Scientist: The target is a glutaredoxin family protein from Fundidesulfovibrio.

Target sequence: MSKSVKVYALSTCIHCKHCKEYLDQRGQEYDCVYVDRLAGEERNQVLSEIRKVNPGLSFPTVLVDSTVIIGFNKEELDKALEA

Starting antibody Fv, with heavy (HC) and light (LC) chains each numbered sequentially: VH: EVQLVESGGGLVQPGGSLRLSCAASGFTLRDYQIHWVRQAPGKGLEWVASIILLFDLTYYADSVKGRFTISADTSKNTAYLQMNSLRAEDTAVYYCARMALYFSGNYGFYWGQGTLVTVSS VL: DIQMTQSPSSLSASVGDRVTITCRASQSFSYLFAWYQQKPGKAPKLLIYSATTLQSGVPSRFSGSRSGTDFTLTISSLQPEDFATYYCQQYFFGIWTFGQGTKVEIK

Computed backbone of the complex, before any changes:
């Protein structure tokens, strides 16, 4: 059963880039939102959504189904994808 | 090498104004949250204000809201705290501190050495 | 809004003692907590971040733990250089909150 994966990222963040590269290498489909490319109320709404699961609002923030992974953490990411 | 250097502190009369500067080197302000934290003589740490340039966000403690304004100049890699309508209870050492917008180890926490503001007649 | 209740406000201890300082948060779970040591005339020094992670260069006698909304800093065997004031901090995005501080004094 495929996992639902969403990545909240900054376009200038090297850790976000590495996270996406790892997911690509793994062949995992995901949605990526570049929060720094949003503006106004749309950005504020997205920041509010991220804050609900990661109150530190750090990047990347990765959702694998209901599991929240803060930063690029290969071990936690593998664990969540394989669960 | 990362540095945060606060300046602009001094002696000021009640009701007066001061502008503090927090000059950053070794990193780009835009990638960080910049915070001001103050400590009155013999007292604890009190968070004052923050700016997150990337998202056009600023936050203020209730004790300073309406009197203090945080800002930054990316061309000078410097943050500022404009303090107006100063009161005796604003007397403190003012620290500038950062926290990264990315997760990497300790979130990139770094503190300057502080600048003293004394509000006295 | 997060409120932080740090206890005790001060304590007296001898070199070699185990020291425990507690910070209680008013709201639900987050690992976005830090512990700082501060000596007179100096900026605060980070000891623990993410509630339990020891900052590089900090002696292993310092440890942090979490139980629900209670956060604890432990010094397993107090050393002479550990007499200082300690602060807990939550660092949610944009807004920080500090505990009131705990002064650790020599008995």
């Amino acid at each position: 059963m495929s996992k639902s994966v969403k990545v909240y990222a900054l376009s200038t963040c090297i850790h976000c880039k590495h996270c996406k590269e790892y997911l690509d290498q793994r062949g995992q489909e995901y949605d990526c939102v570049y929060v720094d490319r949003l503006a106004g109320e749309e950005r504020n709404q997205v920041l509010s959504e991220i804050r609900k699961v990661n109150p530190g609002l750090s990047f990347p923030t990765v959702l694998v189904d209901s599991t929240v992974i803060i930063g690029f953490n290969k071990e936690e990411l593998d664990k969540a994808l394989e669960a | 090498e990362v540095q945060l250097v606060e300046s602009g502190g001094g002696l000021v009369q009640p009701g007066g104004s001061l502008r503090l500067s927090c000059a950053a080197s070794g990193f780009t302000l835009r990638d960080y949250q910049i915070h001001w934290v103050r400590q009155a003589p013999g007292k604890g740490l009190e968070w004052v204000a923050s700016i997150i340039l990337l998202f056009d966000l600023t936050y203020y403690a209730d004790s300073v809201k309406g009197r203090f304004t945080i800002s930054a100049d990316t061309s000078k890699n410097t943050a500022y705290l404009q303090m107006n309508s100063l009161r005796a209870e604003d007397t403190a050492v003012y620290y500038c501190a950062r926290m990264a917008l990315y997760f990497s180890g300790n979130y990139g926490f770094y503190w300057g050495q502080g600048t003293l503001v004394t509000v006295s007649s | 809004d997060i409120q932080m209740t740090q206890s005790p406000s001060s304590l007296s201890a001898s070199v070699g003692d185990r020291v425990t300082i507690t910070c209680r948060a008013s709201q639900s779970f987050s690992y976005l907590f830090a512990w700082y040591q501060q000596k007179p005339g100096k900026a605060p020094k980070l000891l623990i971040y993410s509630a339990t992670t020891l900052q590089s260069g900090v002696p292993s006698r310092f440890s942090g733990s979490r139980s629900g909304t209670d956060f604890t800093l432990t010094i397993s065997s107090l050393q002479p250089e550990d007499f200082a004031t300690y602060y807990c901090q939550q660092y949610f995005f944009g807004i920080w909150t500090f505990g009131q501080g705990t002064k650790v004094e020599i008995k």

Colleague: Every structure and binding effect here is a computed prediction, and none has been measured.

Scientist: What does HC F103G do?

Colleague: HC Phe103, in CDR-H3, rests against target Ile70 and Gly71 and makes a backbone-to-backbone hydrogen bond with target Phe59. The predicted effect is negative, so the starting design remains the current lead. The glycine variant has no reliably modelled pose, but losing the ring and loosening the loop could both contribute.

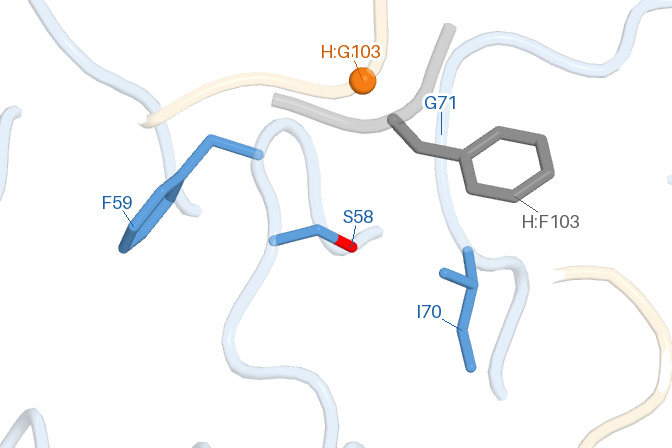
HC F103G near target Phe59, Ile70 and Gly71, with the old side chain gray, the new residue orange and target residues blue. The close-ups each come from a single predicted structure, whose polar contacts are dashed; the text follows the consensus of the predictions, so the two can differ.

Scientist: And HC F103Y, at the same spot?

Colleague: This adds a hydroxyl to the ring lying on target Ile70 and Gly71. The variant is far more likely to bind, by the model, and becomes the current lead. Tyrosine keeps that packing and the backbone bond to target Phe59, so the contacts don't explain the gain. Perhaps a polar tip suits a partly exposed ring.

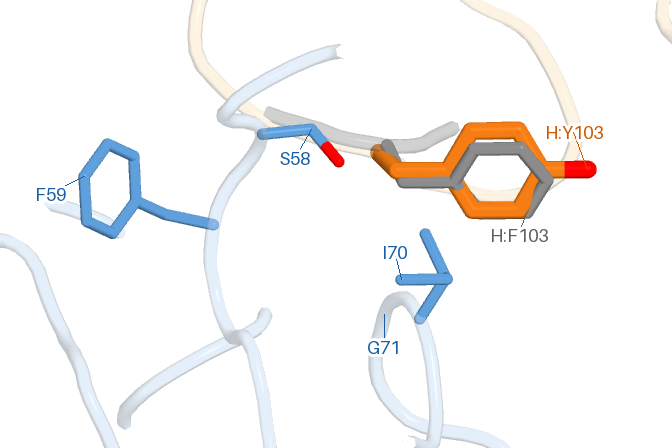
HC F103Y with target Ser58, Phe59, Ile70 and Gly71.

Scientist: What about its neighbor, with HC S104E?

Colleague: HC Ser104 sits against target His15, in a helix. The predicted effect is negative, and serine stays. Glutamate keeps the contact and adds a hydrogen bond to His15, but that bond may not repay the cost of fitting a longer, charged side chain and stripping away its water.

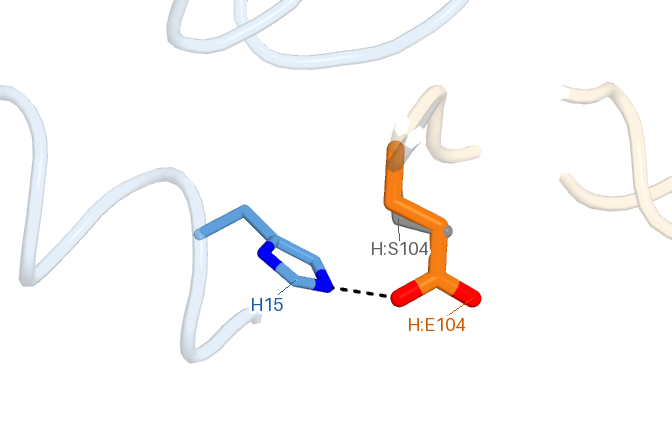
HC S104E beside target His15.

Scientist: How does HC Q33Y fare?

Colleague: HC Gln33, in CDR-H1, only grazes target Gly56. With tyrosine, the design is much less likely to bind, by the model, so the current lead stands. The ring just brushes target Leu57. Meanwhile, HC Phe55 loses its backbone hydrogen bond to target Arg43, and LC Leu32 comes away from target Pro55 and Gly56. The extra bulk seems to disturb the fit of both chains.

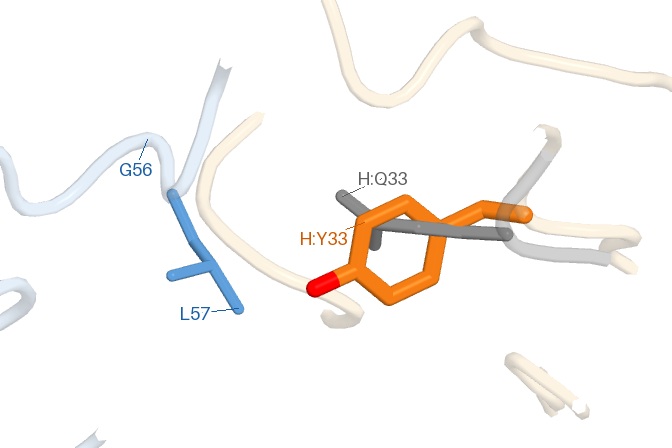
HC Q33Y near target Gly56 and Leu57.

Scientist: On the light chain, what happens with LC F92L?

Colleague: LC Phe92, in CDR-L3, leans on target Pro55. The predicted effect is about neutral, and the current lead keeps phenylalanine. Leucine makes only glancing contact with the proline, which suggests that close packing by this ring contributes little in this design.

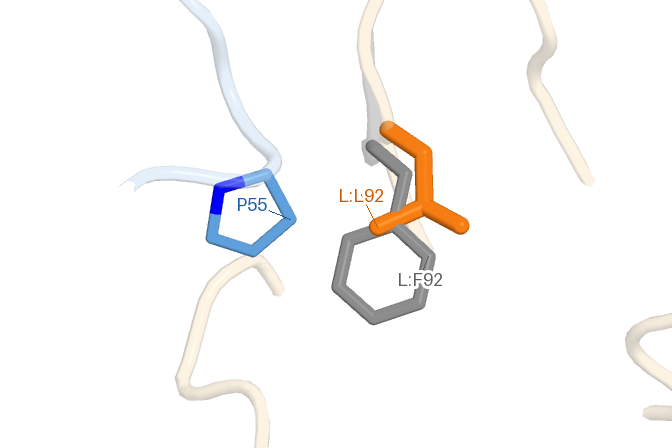
LC F92L beside target Pro55.

Scientist: Back in CDR-H3, what about HC Y102S?

Colleague: HC Tyr102 lies against target His15. By the model, this variant is less likely to bind, and it is set aside. Serine touches target Cys13 instead. An aromatic ring offers histidine a broad face, and that small substitute contact probably cannot make up for it.

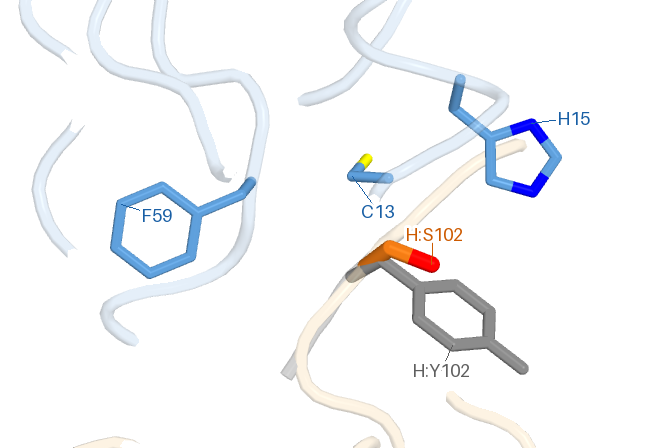
HC Y102S with target Cys13, His15 and Phe59.

Scientist: What comes of HC L101N?

Colleague: HC Leu101 also makes a backbone-to-backbone hydrogen bond with target Phe59. The predicted effect is strongly negative, so leucine is retained. Asparagine preserves the bond, leaving no clear explanation in the contacts. A polar amide may be poorly satisfied in surroundings that suit a hydrophobic side chain.

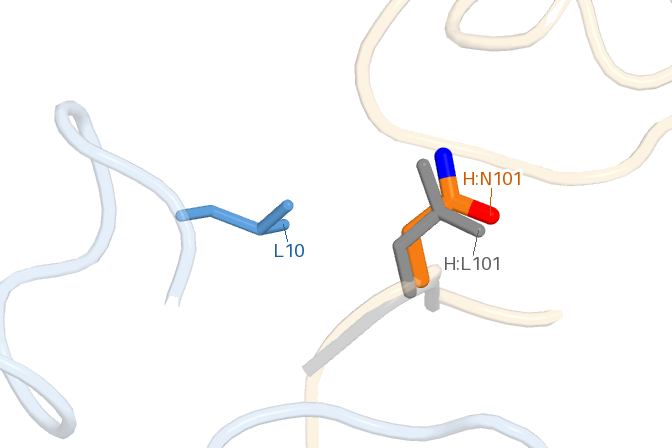
HC L101N near target Leu10.

Scientist: And HC Y59F?

Colleague: HC Tyr59, in CDR-H2, hydrogen-bonds to target Arg51. Phenylalanine makes the design less likely to bind, by the model, and is not carried forward. It has no consistent contact with the target, and LC Phe92 also loses its hold on target Pro55. The hydroxyl probably helps position this part of the interface in the current lead.

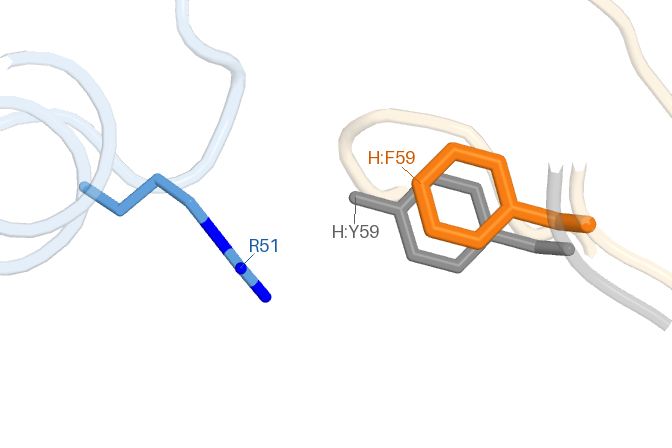
HC Y59F near target Arg51.

Scientist: What does HC S104V do?

Colleague: It puts a branched, nonpolar side chain where serine meets target His15. The predicted effect is strongly negative, and the current lead is unchanged. Valine hardly reaches the histidine, and HC Tyr102 loses its own contact with it. Added bulk so close to the backbone may shift the loop.

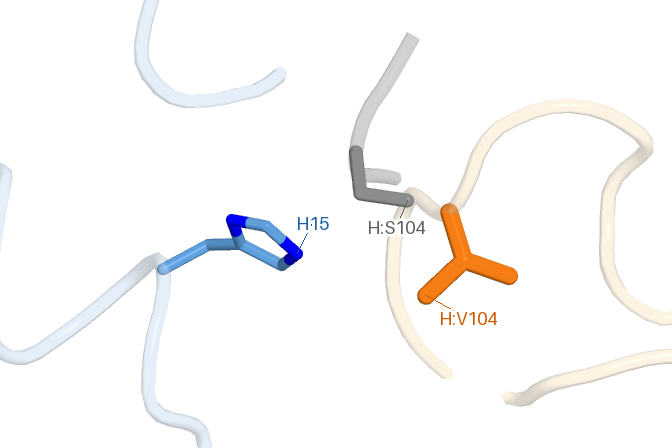
HC S104V beside target His15.

Scientist: How about HC Y103M?

Colleague: HC Tyr103 covers target Ile70 and Gly71 while its backbone pairs with target Phe59. This variant is far less likely to bind, by the model, so tyrosine stays. Methionine still reaches Ile70 and Gly71, but the backbone bond disappears. Both aromatic residues keep that bond, suggesting that a flat, rigid ring helps seat the loop.

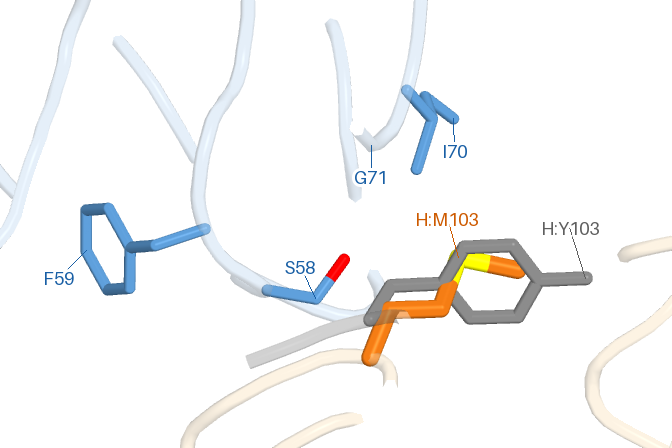
HC Y103M with target Ser58, Phe59, Ile70 and Gly71.

Scientist: What happens with LC L32T?

Colleague: LC Leu32, in CDR-L1, contacts target Pro55 and Gly56. The predicted effect is strongly positive, and this variant, which also carries HC F103Y, becomes the current lead. Threonine touches only Pro55, but HC Phe55 and HC Leu101 now reach target Leu57, and HC Tyr107 meets target Ser58. LC Phe93 gives up target Gly56, and the hydrogen bond from HC Tyr59 to target Arg51 goes too. The smaller side chain plausibly lets this target loop settle against the heavy chain, outweighing those losses.

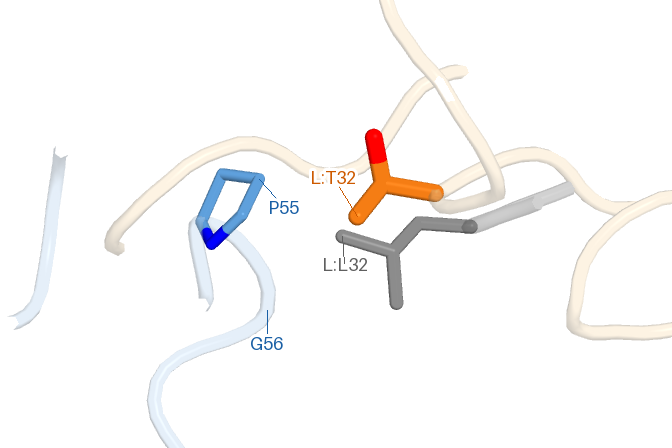
LC L32T with target Pro55 and Gly56.

Scientist: And LC F93N?

Colleague: LC Phe93, in CDR-L3, nestles among target Leu47, Ile50, Arg51, Pro55 and Leu57, with a backbone-to-backbone hydrogen bond to Pro55. By the model, the variant is much less likely to bind, and it is dropped. Asparagine keeps the bond and touches Arg51 and Pro55, but leaves Leu47, Ile50 and Leu57. HC Leu101 also loses target Leu57, and LC Phe92 loses target Arg51. HC Tyr59 regains its bond to Arg51, while LC Phe29 reaches target Pro55 and LC Tyr31 reaches target Ile70. Those gains apparently cannot compensate for vacating a hydrophobic patch.

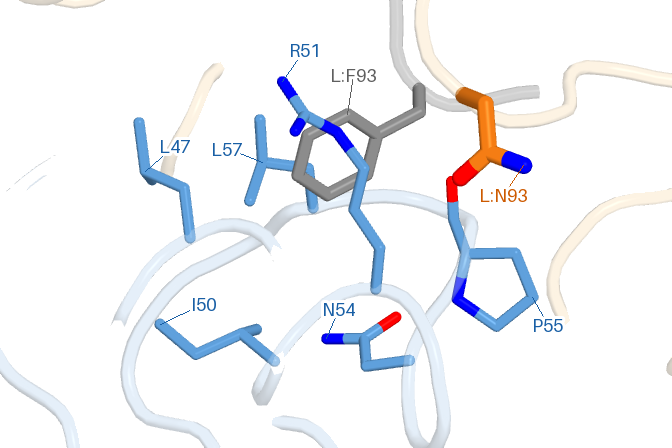
LC F93N with target Leu47, Ile50, Arg51, Pro55 and Leu57.

Scientist: What about HC S104L?

Colleague: Here leucine replaces the serine against target His15. The predicted effect is large and negative, so serine remains. Leucine keeps the contact, but HC Leu54 loses a backbone hydrogen bond to target Arg43. Since glutamate, valine and leucine all fare worse, the position probably needs something small, with extra bulk unsettling the wider fit.

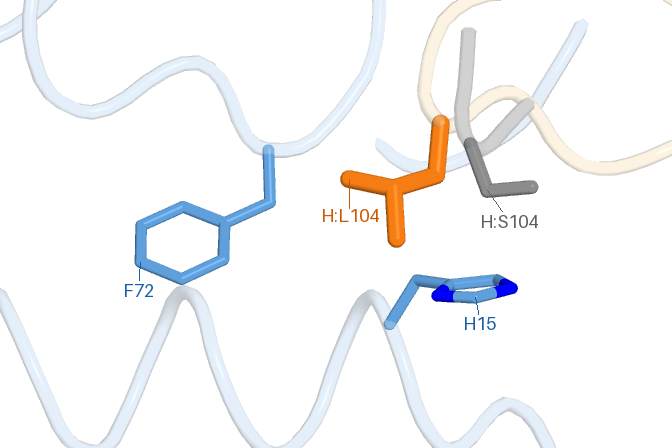
HC S104L near target His15 and Phe72.

Scientist: How does LC F93Y turn out?

Colleague: It adds a hydroxyl to the ring sitting among target Leu47, Ile50, Arg51, Pro55 and Leu57. The design is less likely to bind, by the model, and the current lead holds. Tyrosine keeps the backbone bond to Pro55 and adds a hydrogen bond to the backbone of Leu47, but no longer rests against Ile50 or Pro55. Accommodating the hydroxyl may pull the ring out of its best position.

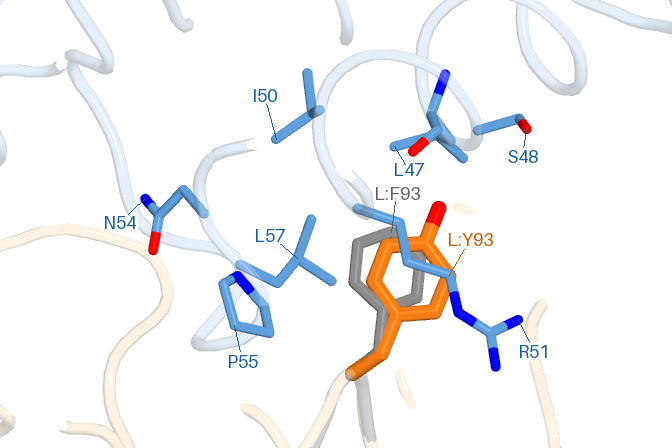
LC F93Y with target Leu47, Ile50, Arg51, Pro55 and Leu57.

Scientist: And HC L54Y?

Colleague: HC Leu54, in CDR-H2, touches target Leu10 and Asp36, and has a backbone hydrogen bond with target Arg43. The predicted effect is strongly negative, so leucine is kept. Tyrosine retains the packing and hydrogen-bonds to target Thr12 and Asp36, but the Arg43 bond is gone, as is the salt bridge from HC Asp56 to Arg43. HC Tyr107 also leaves target Ser58, and LC Phe93 leaves target Ile50. The larger ring likely displaces the binder, costing more than its new bonds return.

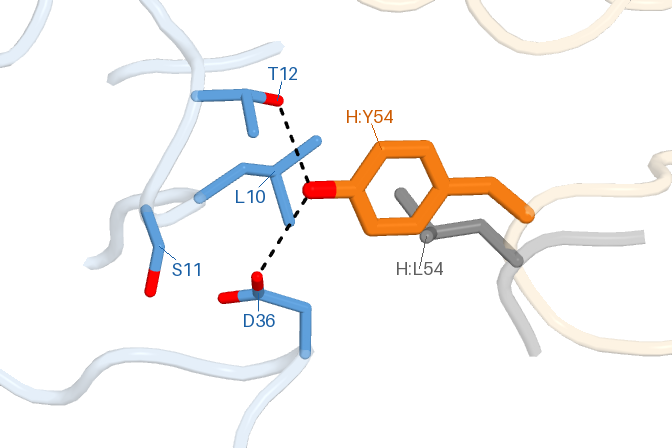
HC L54Y with target Leu10, Thr12 and Asp36.

Scientist: Which design is best overall?

Colleague: The one carrying HC F103Y/LC L32T. It is far more likely to bind than the starting design, by the model, and its interface is predicted with confidence.

Final sequence: VH: EVQLVESGGGLVQPGGSLRLSCAASGFTLRDYQIHWVRQAPGKGLEWVASIILLFDLTYYADSVKGRFTISADTSKNTAYLQMNSLRAEDTAVYYCARMALYYSGNYGFYWGQGTLVTVSS VL: DIQMTQSPSSLSASVGDRVTITCRASQSFSYTFAWYQQKPGKAPKLLIYSATTLQSGVPSRFSGSRSGTDFTLTISSLQPEDFATYYCQQYFFGIWTFGQGTKVEIK

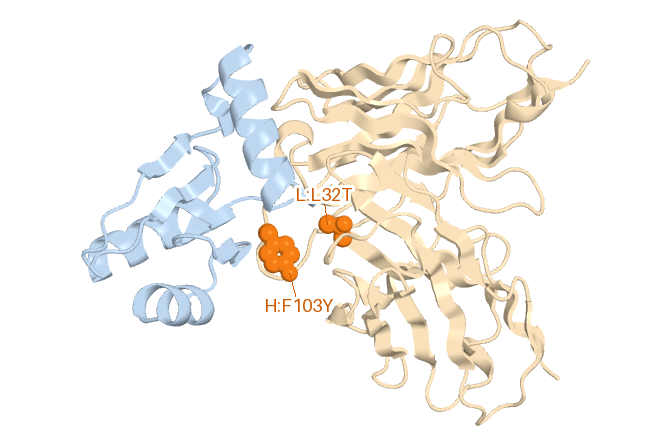
The final complex, with the target pale blue, the binder pale orange and the side chains of HC F103Y/LC L32T as orange spheres.

Scientist: So what does this target want from a binder?

Colleague: The predictions favor a close fit around the target loop from Pro55 to Phe59. In CDR-H3, HC positions 101 and 103 pair with the backbone of target Phe59, with hydrophobic leucine preferred at 101 and an aromatic, ideally tyrosine, at 103 over target Ile70 and Gly71. Target His15 is best met by a ring at HC 102 and a small serine at HC 104.

On the light chain, they favor phenylalanine at LC 93 for the patch around target Leu47, Ile50 and Leu57, and compact threonine at LC 32 beside target Pro55. LC 92 appears more tolerant, at least of leucine. In CDR-H2, HC Leu54, Phe55 and Asp56 hold target Arg43, with Phe55 also covering target Leu10, Val35, Leu47, Leu57 and Phe59, although only position 54 is varied here.

The predictions disfavor added bulk at HC 33, 54 and 104, polar replacements at HC 101 and LC 93, and giving up the rings at HC 102 and 103. They also warn against judging a replacement by a new hydrogen bond alone, since it can come at the expense of the surrounding fit.